# Design review: a minibinder for phosphoribosyl-AMP cyclohydrolase

The binder covers a largely hydrophobic surface of a eukaryotic phosphoribosyl-AMP cyclohydrolase, where aromatic and aliphatic side chains from several strands lie beside helices and loops. The binder itself has 76 residues and four helices. Every structure here is computed, and every binding outcome is inferred from those structures without measurement.

Target sequence: MEVLFKPTKASEVPIRHDYDQAVSYFVGAAAAGDDIGIKEDKGFAINPWTAVRFENSKTILNADSATAMGEYYFTTLEGTVAKVEYTFQYKRGADGNLKIVVHHSSLPYSP

Starting design: LGLAGLFIFYLISMLKKLEGDDEALRKLKREHPEVSEEELRERVRRAIRVFERAAEEMPPDDPEFVEWLRRVLREQ

Predicted starting complex, target first:
Amino acid sequence: MEVLFKPTKASEVPIRHDYDQAVSYFVGAAAAGDDIGIKEDKGFAINPWTAVRFENSKTILNADSATAMGEYYFTTLEGTVAKVEYTFQYKRGADGNLKIVVHHSSLPYSP
Amino acid sequence: LGLAGLFIFYLISMLKKLEGDDEALRKLKREHPEVSEEELRERVRRAIRVFERAAEEMPPDDPEFVEWLRRVLREQ
């Protein structure tokens, strides 16, 4: 099962190619298993966020795939809001289920 | 919900699996030595609540997206 996953807070393995490596990023290396877990991963999703909000910009629909760009906003315990830009692409897999095939996140330009 | 909603539900599923896995939590504790195991469990529970609220607060799906989704899932 393949994906192109590029998160914002990974430096050792910044681009990942399977869902276990994506799980490692979001919930920590322990959840991915001993052979797959990536040491730098502390679990982005388990940071003590107080709020998360998604704002989609646009979704482009094709016959068997869909692509979207937008922003997510993560609020910290201190009340700071981190704005992150996303790109998602989903595609129908051979089993007939939708699967994410591209998930790219970036930080906004900072002059 | 759109594509972002699909991702949020996937993420919630990952967090709930972690919440129910004491061994995984114990291993994760080793990577957060300054955080007690009890606090780490609370962070997982908080994450679930925060992402569930995010899903609830999303605007209704665009009718065009709903139609696309229904069609794609029907056409093997």

Each candidate is made from the working design, the best so far, and compared with it.

## The rim beside binder helices 2 and 4

The sequence containing E75->Q is predicted to bind as tightly as the working design. Near the end of helix 4, the glutamate makes a backbone hydrogen bond to target R92, while glutamine only grazes target R92 and D64. That bond appears dispensable.

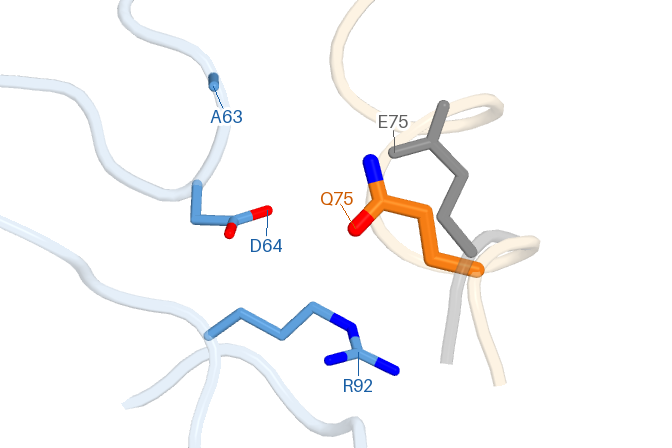
E75->Q near target A63, D64 and R92, with the old side chain gray, the new one orange and target residues blue. In every panel, a dashed line is a polar contact in that particular model; some don't hold up in repeat predictions, and the text doesn't count them.

Predicted binding by the K27->A variant resembles that of the working design. Alanine in helix 2 keeps the lysine's contact with target A30 but gives up its salt bridge to target D34. Exposed ion pairs compete with water, which may explain the lack of a penalty.

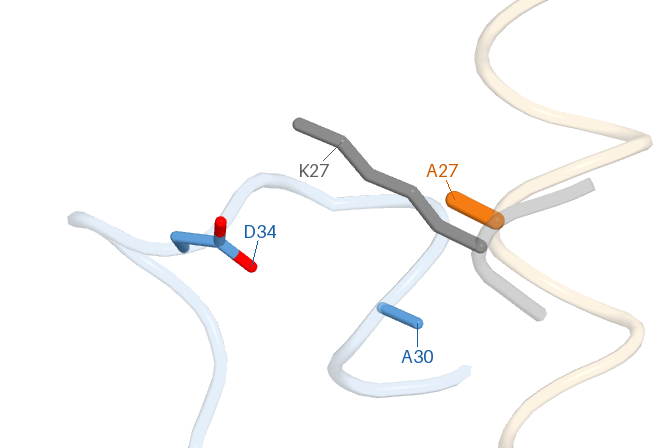
K27->A beside target A30 and D34.

L73->N is likely neutral for predicted binding. This helix 4 leucine only brushes target G96 and L98, and asparagine makes no lasting contact, so there seems little to lose.

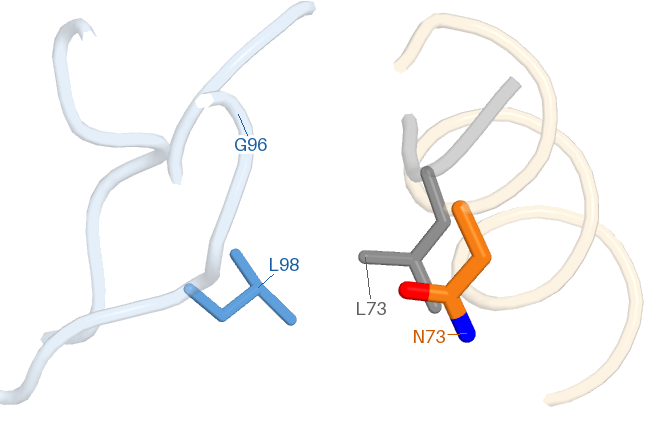
L73->N near target G96 and L98.

## Along binder helix 1 and the surrounding edge

The candidate with L3->W, L40->M and E75->R ties the working design on predicted affinity. In helix 1, tryptophan retains target T59, A68 and Y90, trades target A66, T67 and F88 for N56, and adds a backbone hydrogen bond to Y90, while binder F7 loses its own. Arginine forms a salt bridge with target D64, and methionine in helix 3 stays as marginal to target I46 as leucine. Gains and losses may cancel.

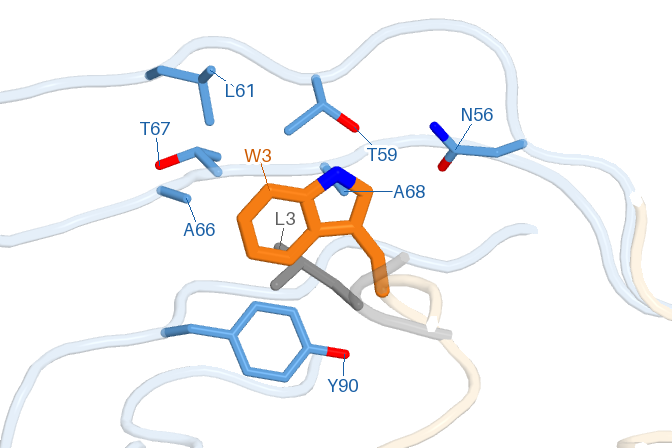
L3->W among target N56, T59, L61, A66, T67, A68 and Y90.

The sequence containing Y10->W, L18->I and R53->L is expected to bind with unchanged tightness. In helix 1, tryptophan turns a glancing contact into packing against target Y19, V23 and F26, with a hydrogen bond to Y19, and isoleucine settles against target V27. Binder position 53 stays off the interface. Binder M14 loses target F26, so the larger ring may partly be displacing a neighbor.

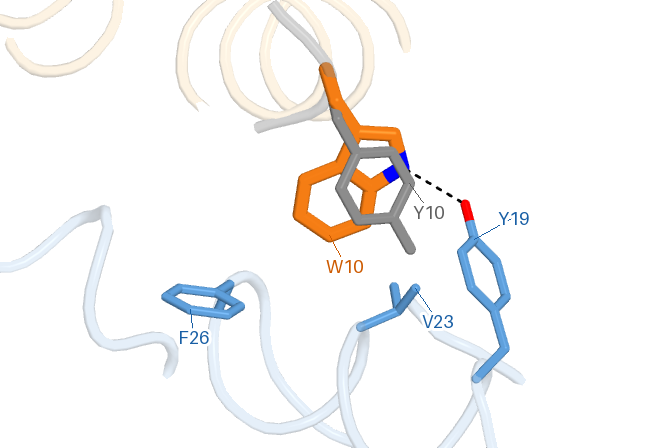
Y10->W beside target Y19, V23 and F26.

Computed binding by the L69->Y variant matches that of the working design. Both side chains rest on target L98 from helix 4, and the ring and hydroxyl find no new partner.

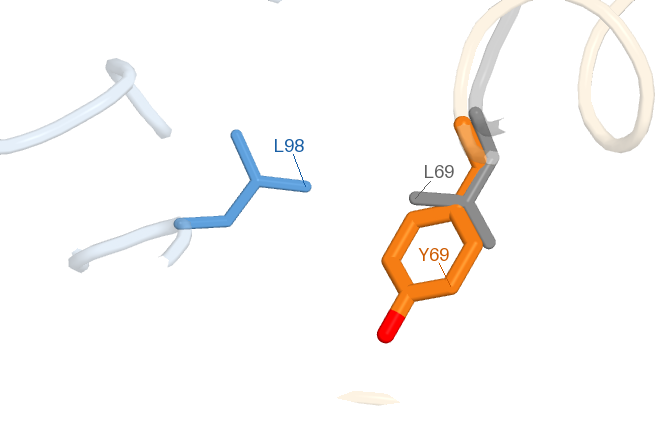
L69->Y beside target L98.

Together, L6->F, M14->W and E75->T are predicted to be neutral for binding. Phenylalanine adds target L98 to the leucine's contact with Y90. Tryptophan extends from target V23 and F26 to Y19, A22 and V27 and hydrogen-bonds to Y19, while threonine drops the backbone bond to target R92. Helix 1 evidently has room for these rings, but the broader coverage brings no net gain.

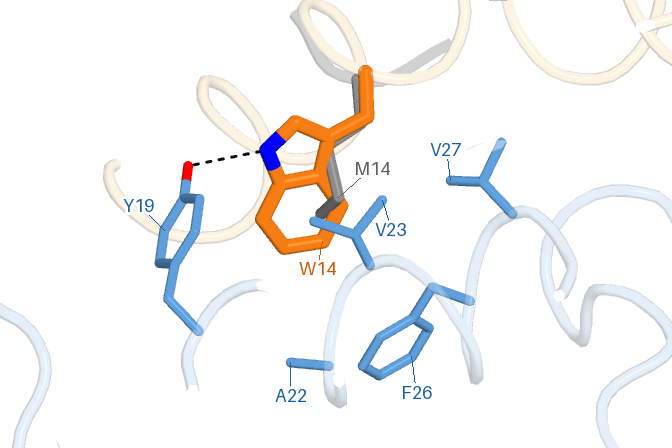
M14->W against target Y19, A22, V23, F26 and V27.

The R43->P variant draws level with the working design on predicted affinity. Either residue only skims target I46 from helix 3. Binder L28 loses target I46 and binder H32 loses target K42, perhaps offset by new helix 1 contacts with target V27, A31 and Y86.

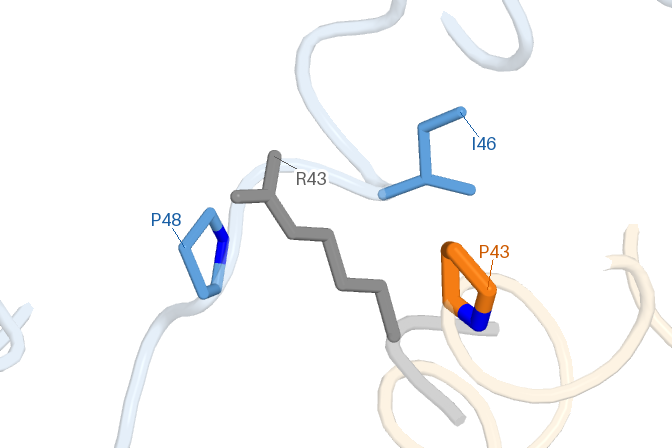
R43->P near target I46 and P48.

## The aromatic center and its flanks

The sequence containing F7->W, V50->R and W68->I is predicted to bind far more loosely than the working design. At position 7 in helix 1, tryptophan keeps the phenylalanine's packing with target F26, F54, F88 and H103, adding Y72 and a hydrogen bond to H103. Arginine in helix 3 bonds to the backbone of target T50 but abandons the valine's contacts with target A51 and V52.

Isoleucine in helix 4 loses everything W68 supplies: packing against target L61, S65, A66 and L98, and a hydrogen bond to the backbone of target N62. The vacated surfaces are plausible causes, though the swaps cannot be judged separately.

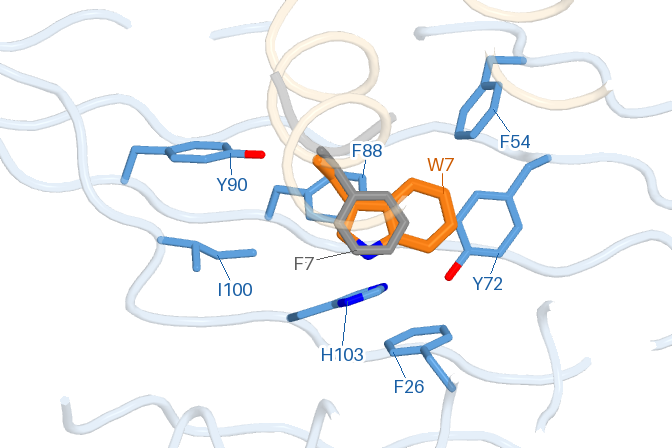
F7->W among target F26, F54, Y72, F88, Y90, I100 and H103.

Predicted binding by the variant with L6->A, L18->F and A47->G trails that of the working design. Alanine still meets target Y90, and phenylalanine gains firmer contact with target V27, A31 and I46. Glycine loses only a faint touch on target A45 and I46. The swapped residues' contacts do not explain the decline, although glycine could loosen helix 3.

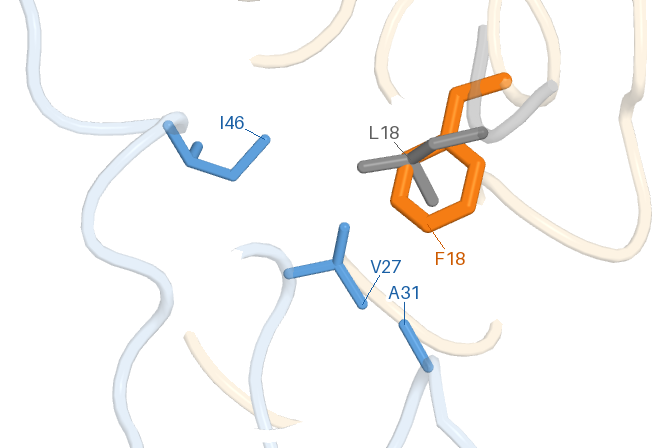
L18->F beside target V27, A31 and I46.

F7->R is likely detrimental to predicted binding. Arginine keeps target F54 and F88 and hydrogen-bonds to target N56 and Y86, but loses target F26, H103 and the backbone bond to Y90. As a lone swap, it suggests that a charged chain, even with polar partners, is a poor substitute for a ring in this aromatic pocket.

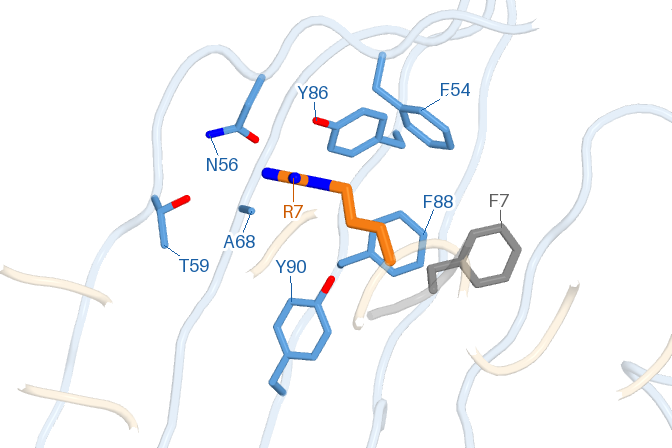
F7->R among target F54, N56, T59, A68, Y86, F88 and Y90.

The candidate with K27->E, L73->Q and E75->Y ties on computed affinity. Glutamate replaces the salt bridge with a like charge close to target D34, while glutamine and tyrosine merely graze target G96 and R92, respectively. Tolerance of this charge reversal again suggests that the ion pair matters little.

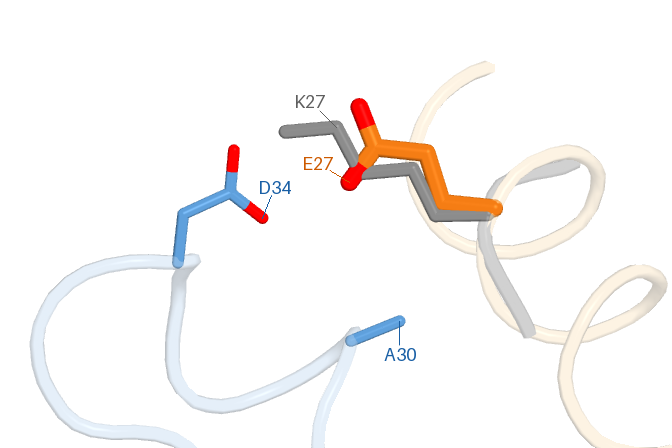
K27->E near target A30 and D34.

## Around target L61, A30 and V52

The sequence containing F65->V is predicted to bind more tightly and becomes the working design. Phenylalanine in helix 4 scarcely reaches target L61, whereas valine sits against both L61 and T59. Helix 1 contacts also shift: binder L3 leaves target T59, A66 and T67 and gains a backbone bond to Y90, and binder L6 reaches target K99 and I100. The smaller side chain may let the binder seat better on the strands.

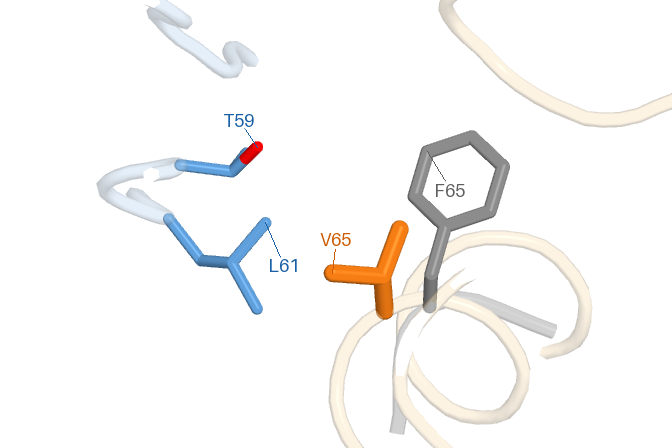
F65->V beside target T59 and L61.

Predicted binding by the variant with L11->V, K27->R and E31->D surpasses that of the working design, and all three swaps are carried forward. Valine in helix 1 preserves contact with target F26. Arginine keeps the lysine's packing on target A30 and adds hydrogen bonds to the backbone of A30 and A31.

Also in helix 2, glutamate engages only target A30. The shorter aspartate nestles against target G28, A29 and A30, bonds to the backbone of A29, A30 and A31, and makes a backbone bond to target K42. Backbone groups exposed at a helix end are natural partners for such polar side chains. This network may explain the gain, but no swap is isolated.

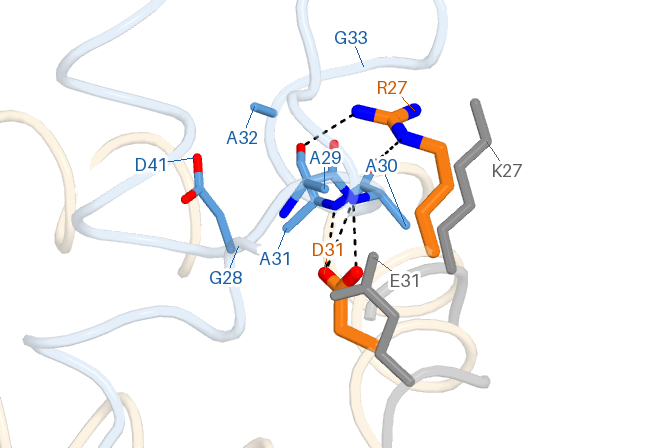
E31->D and K27->R beside target G28, A29, A30, A31, A32, G33 and D41.

The combination of L6->V, Y10->E and F51->Y is expected to be neutral for binding. Valine holds target Y90 and L98 and adds I100. Glutamate gives up the tyrosine's contact with target I100 but stays against target Y19 and hydrogen-bonds to it. The new tyrosine in helix 3 keeps target V52 and loses A45. These small exchanges may balance.

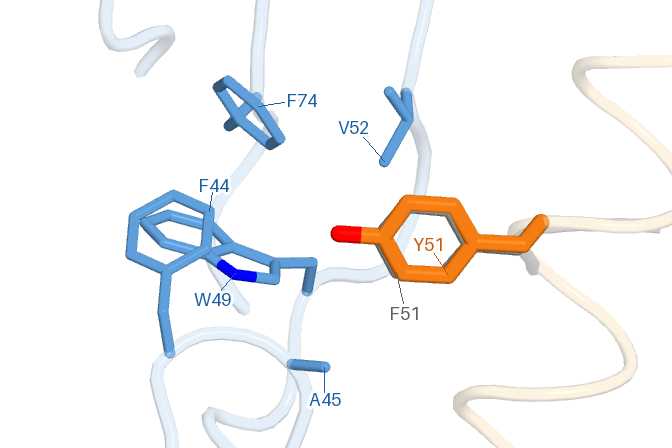
F51->Y near target F44, A45, W49, V52 and F74.

The candidate with D31->Y, V65->P and Q76->F loses heavily to the working design on predicted affinity. Tyrosine still lies against target A29 and A30 but makes none of the aspartate's hydrogen bonds. Proline keeps target L61, loses T59 and may strain helix 4. The terminal phenylalanine has no stable contact, where glutamine brushes target R92, D95 and G96. The lost polar network is a plausible cause, though proline could share the blame.

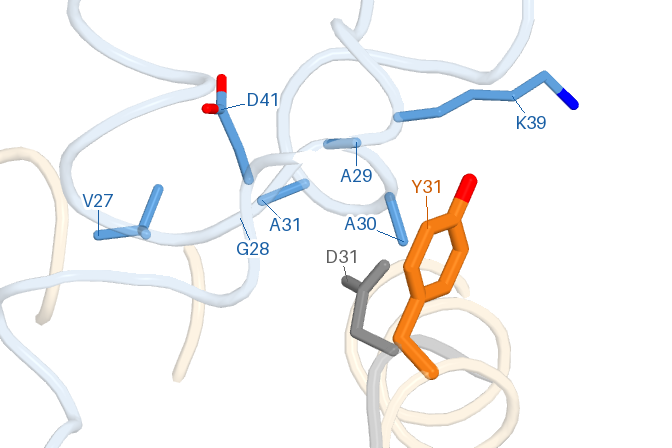
D31->Y near target V27, G28, A29, A30, A31, K39 and D41.

The sequence containing F51->Y alone is predicted to bind with unchanged tightness. Tyrosine again retains target V52 and loses A45, while binder A4 picks up target F54. The added hydroxyl appears tolerated but unproductive.

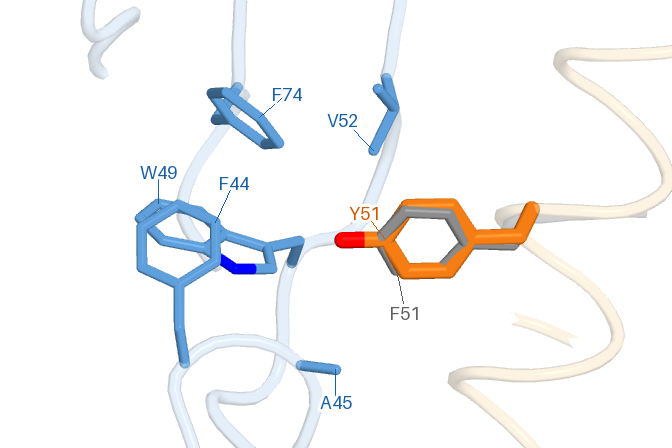
F51->Y as a single swap near target F44, A45, W49, V52 and F74.

## Binder helix 1 against target Y19 and F26

Computed binding by the variant with F7->M, Y10->F and R43->T falls behind that of the working design. Methionine keeps target F54, Y72, F88, I100 and H103 but, like arginine at this position, misses F26. Phenylalanine at position 10 loses target Y19 and I100, while threonine preserves contact with target I46. Either helix 1 swap could account for the decline.

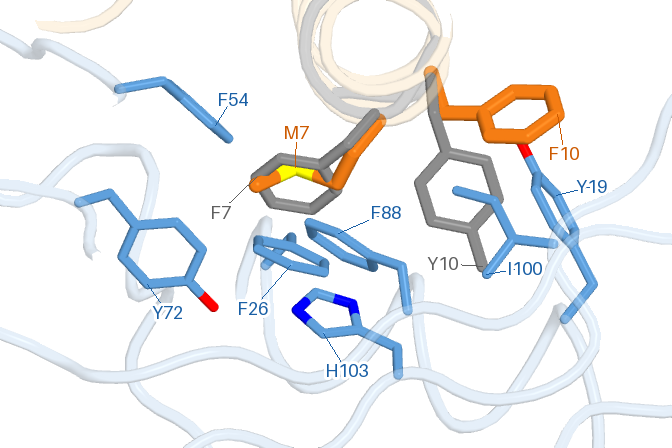
F7->M and Y10->F among target Y19, F26, F54, Y72, F88, I100 and H103.

Together, Y10->F, A47->V and P59->A are predicted to be detrimental to binding. Here phenylalanine keeps target Y19 and trades I100 for F26, while binder F7 loses target I100 and binder V11 loses target F26. Valine firms up contact with target A45, and alanine in the binder's loop loses a slight touch on target F54.

Both candidates with Y10->F decline, whereas those with tryptophan or glutamate there tie. A polar group facing target Y19 may therefore help, although other swaps accompany every case.

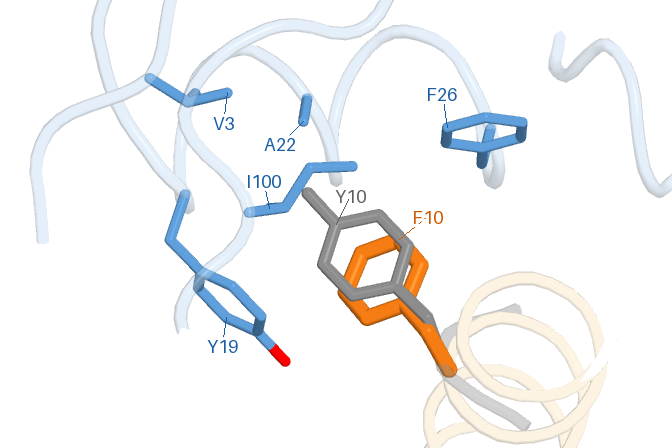
Y10->F near target V3, Y19, A22, F26 and I100.

## What this target wants from a binder

The best design carries L11->V, K27->R, E31->D and F65->V. It is predicted to bind far better than the starting design, and its modelled interface is a confident one.

Final design: LGLAGLFIFYVISMLKKLEGDDEALRRLKRDHPEVSEEELRERVRRAIRVFERAAEEMPPDDPEVVEWLRRVLREQ

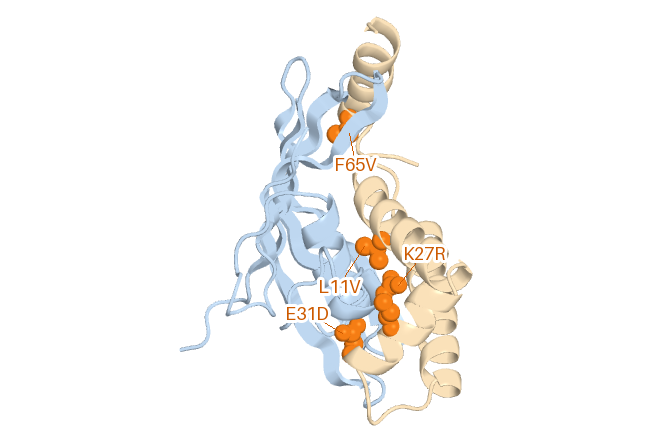
The whole final complex, with the target pale blue, the binder pale orange and side chains that differ from the start as orange spheres.

The predictions favor a hydrophobic center built on binder F7, which lies among target F26, F54, Y72, F88, I100 and H103. Binder Y10, V11 and M14 cover the neighboring target helix. Binder V50 and F51 offer nonpolar surface to target V52, and binder W68 spans target L61 to L98. The evidence for F7 includes a lone swap, while that for Y10, V50 and W68 comes from combinations.

At the edges, the predictions favor a compact valine at binder position 65, against target T59 and L61. They also favor binder D31 and R27 as hydrogen-bonding partners for the target backbone around A30, a benefit seen only together and with V11. Binder positions 69, 73 and 75 tolerate the substitutions tried, and salt bridges to target D34 or D64 show no clear predicted benefit.

The clearest thing to avoid is arginine at binder position 7. The predictions also caution against candidates that shrink W68, put a charge at 50, remove the hydroxyl at 10, replace D31 with a ring, or place glycine at 47 or proline at 65. Extra bulk and a larger footprint are not enough on their own to improve predicted binding.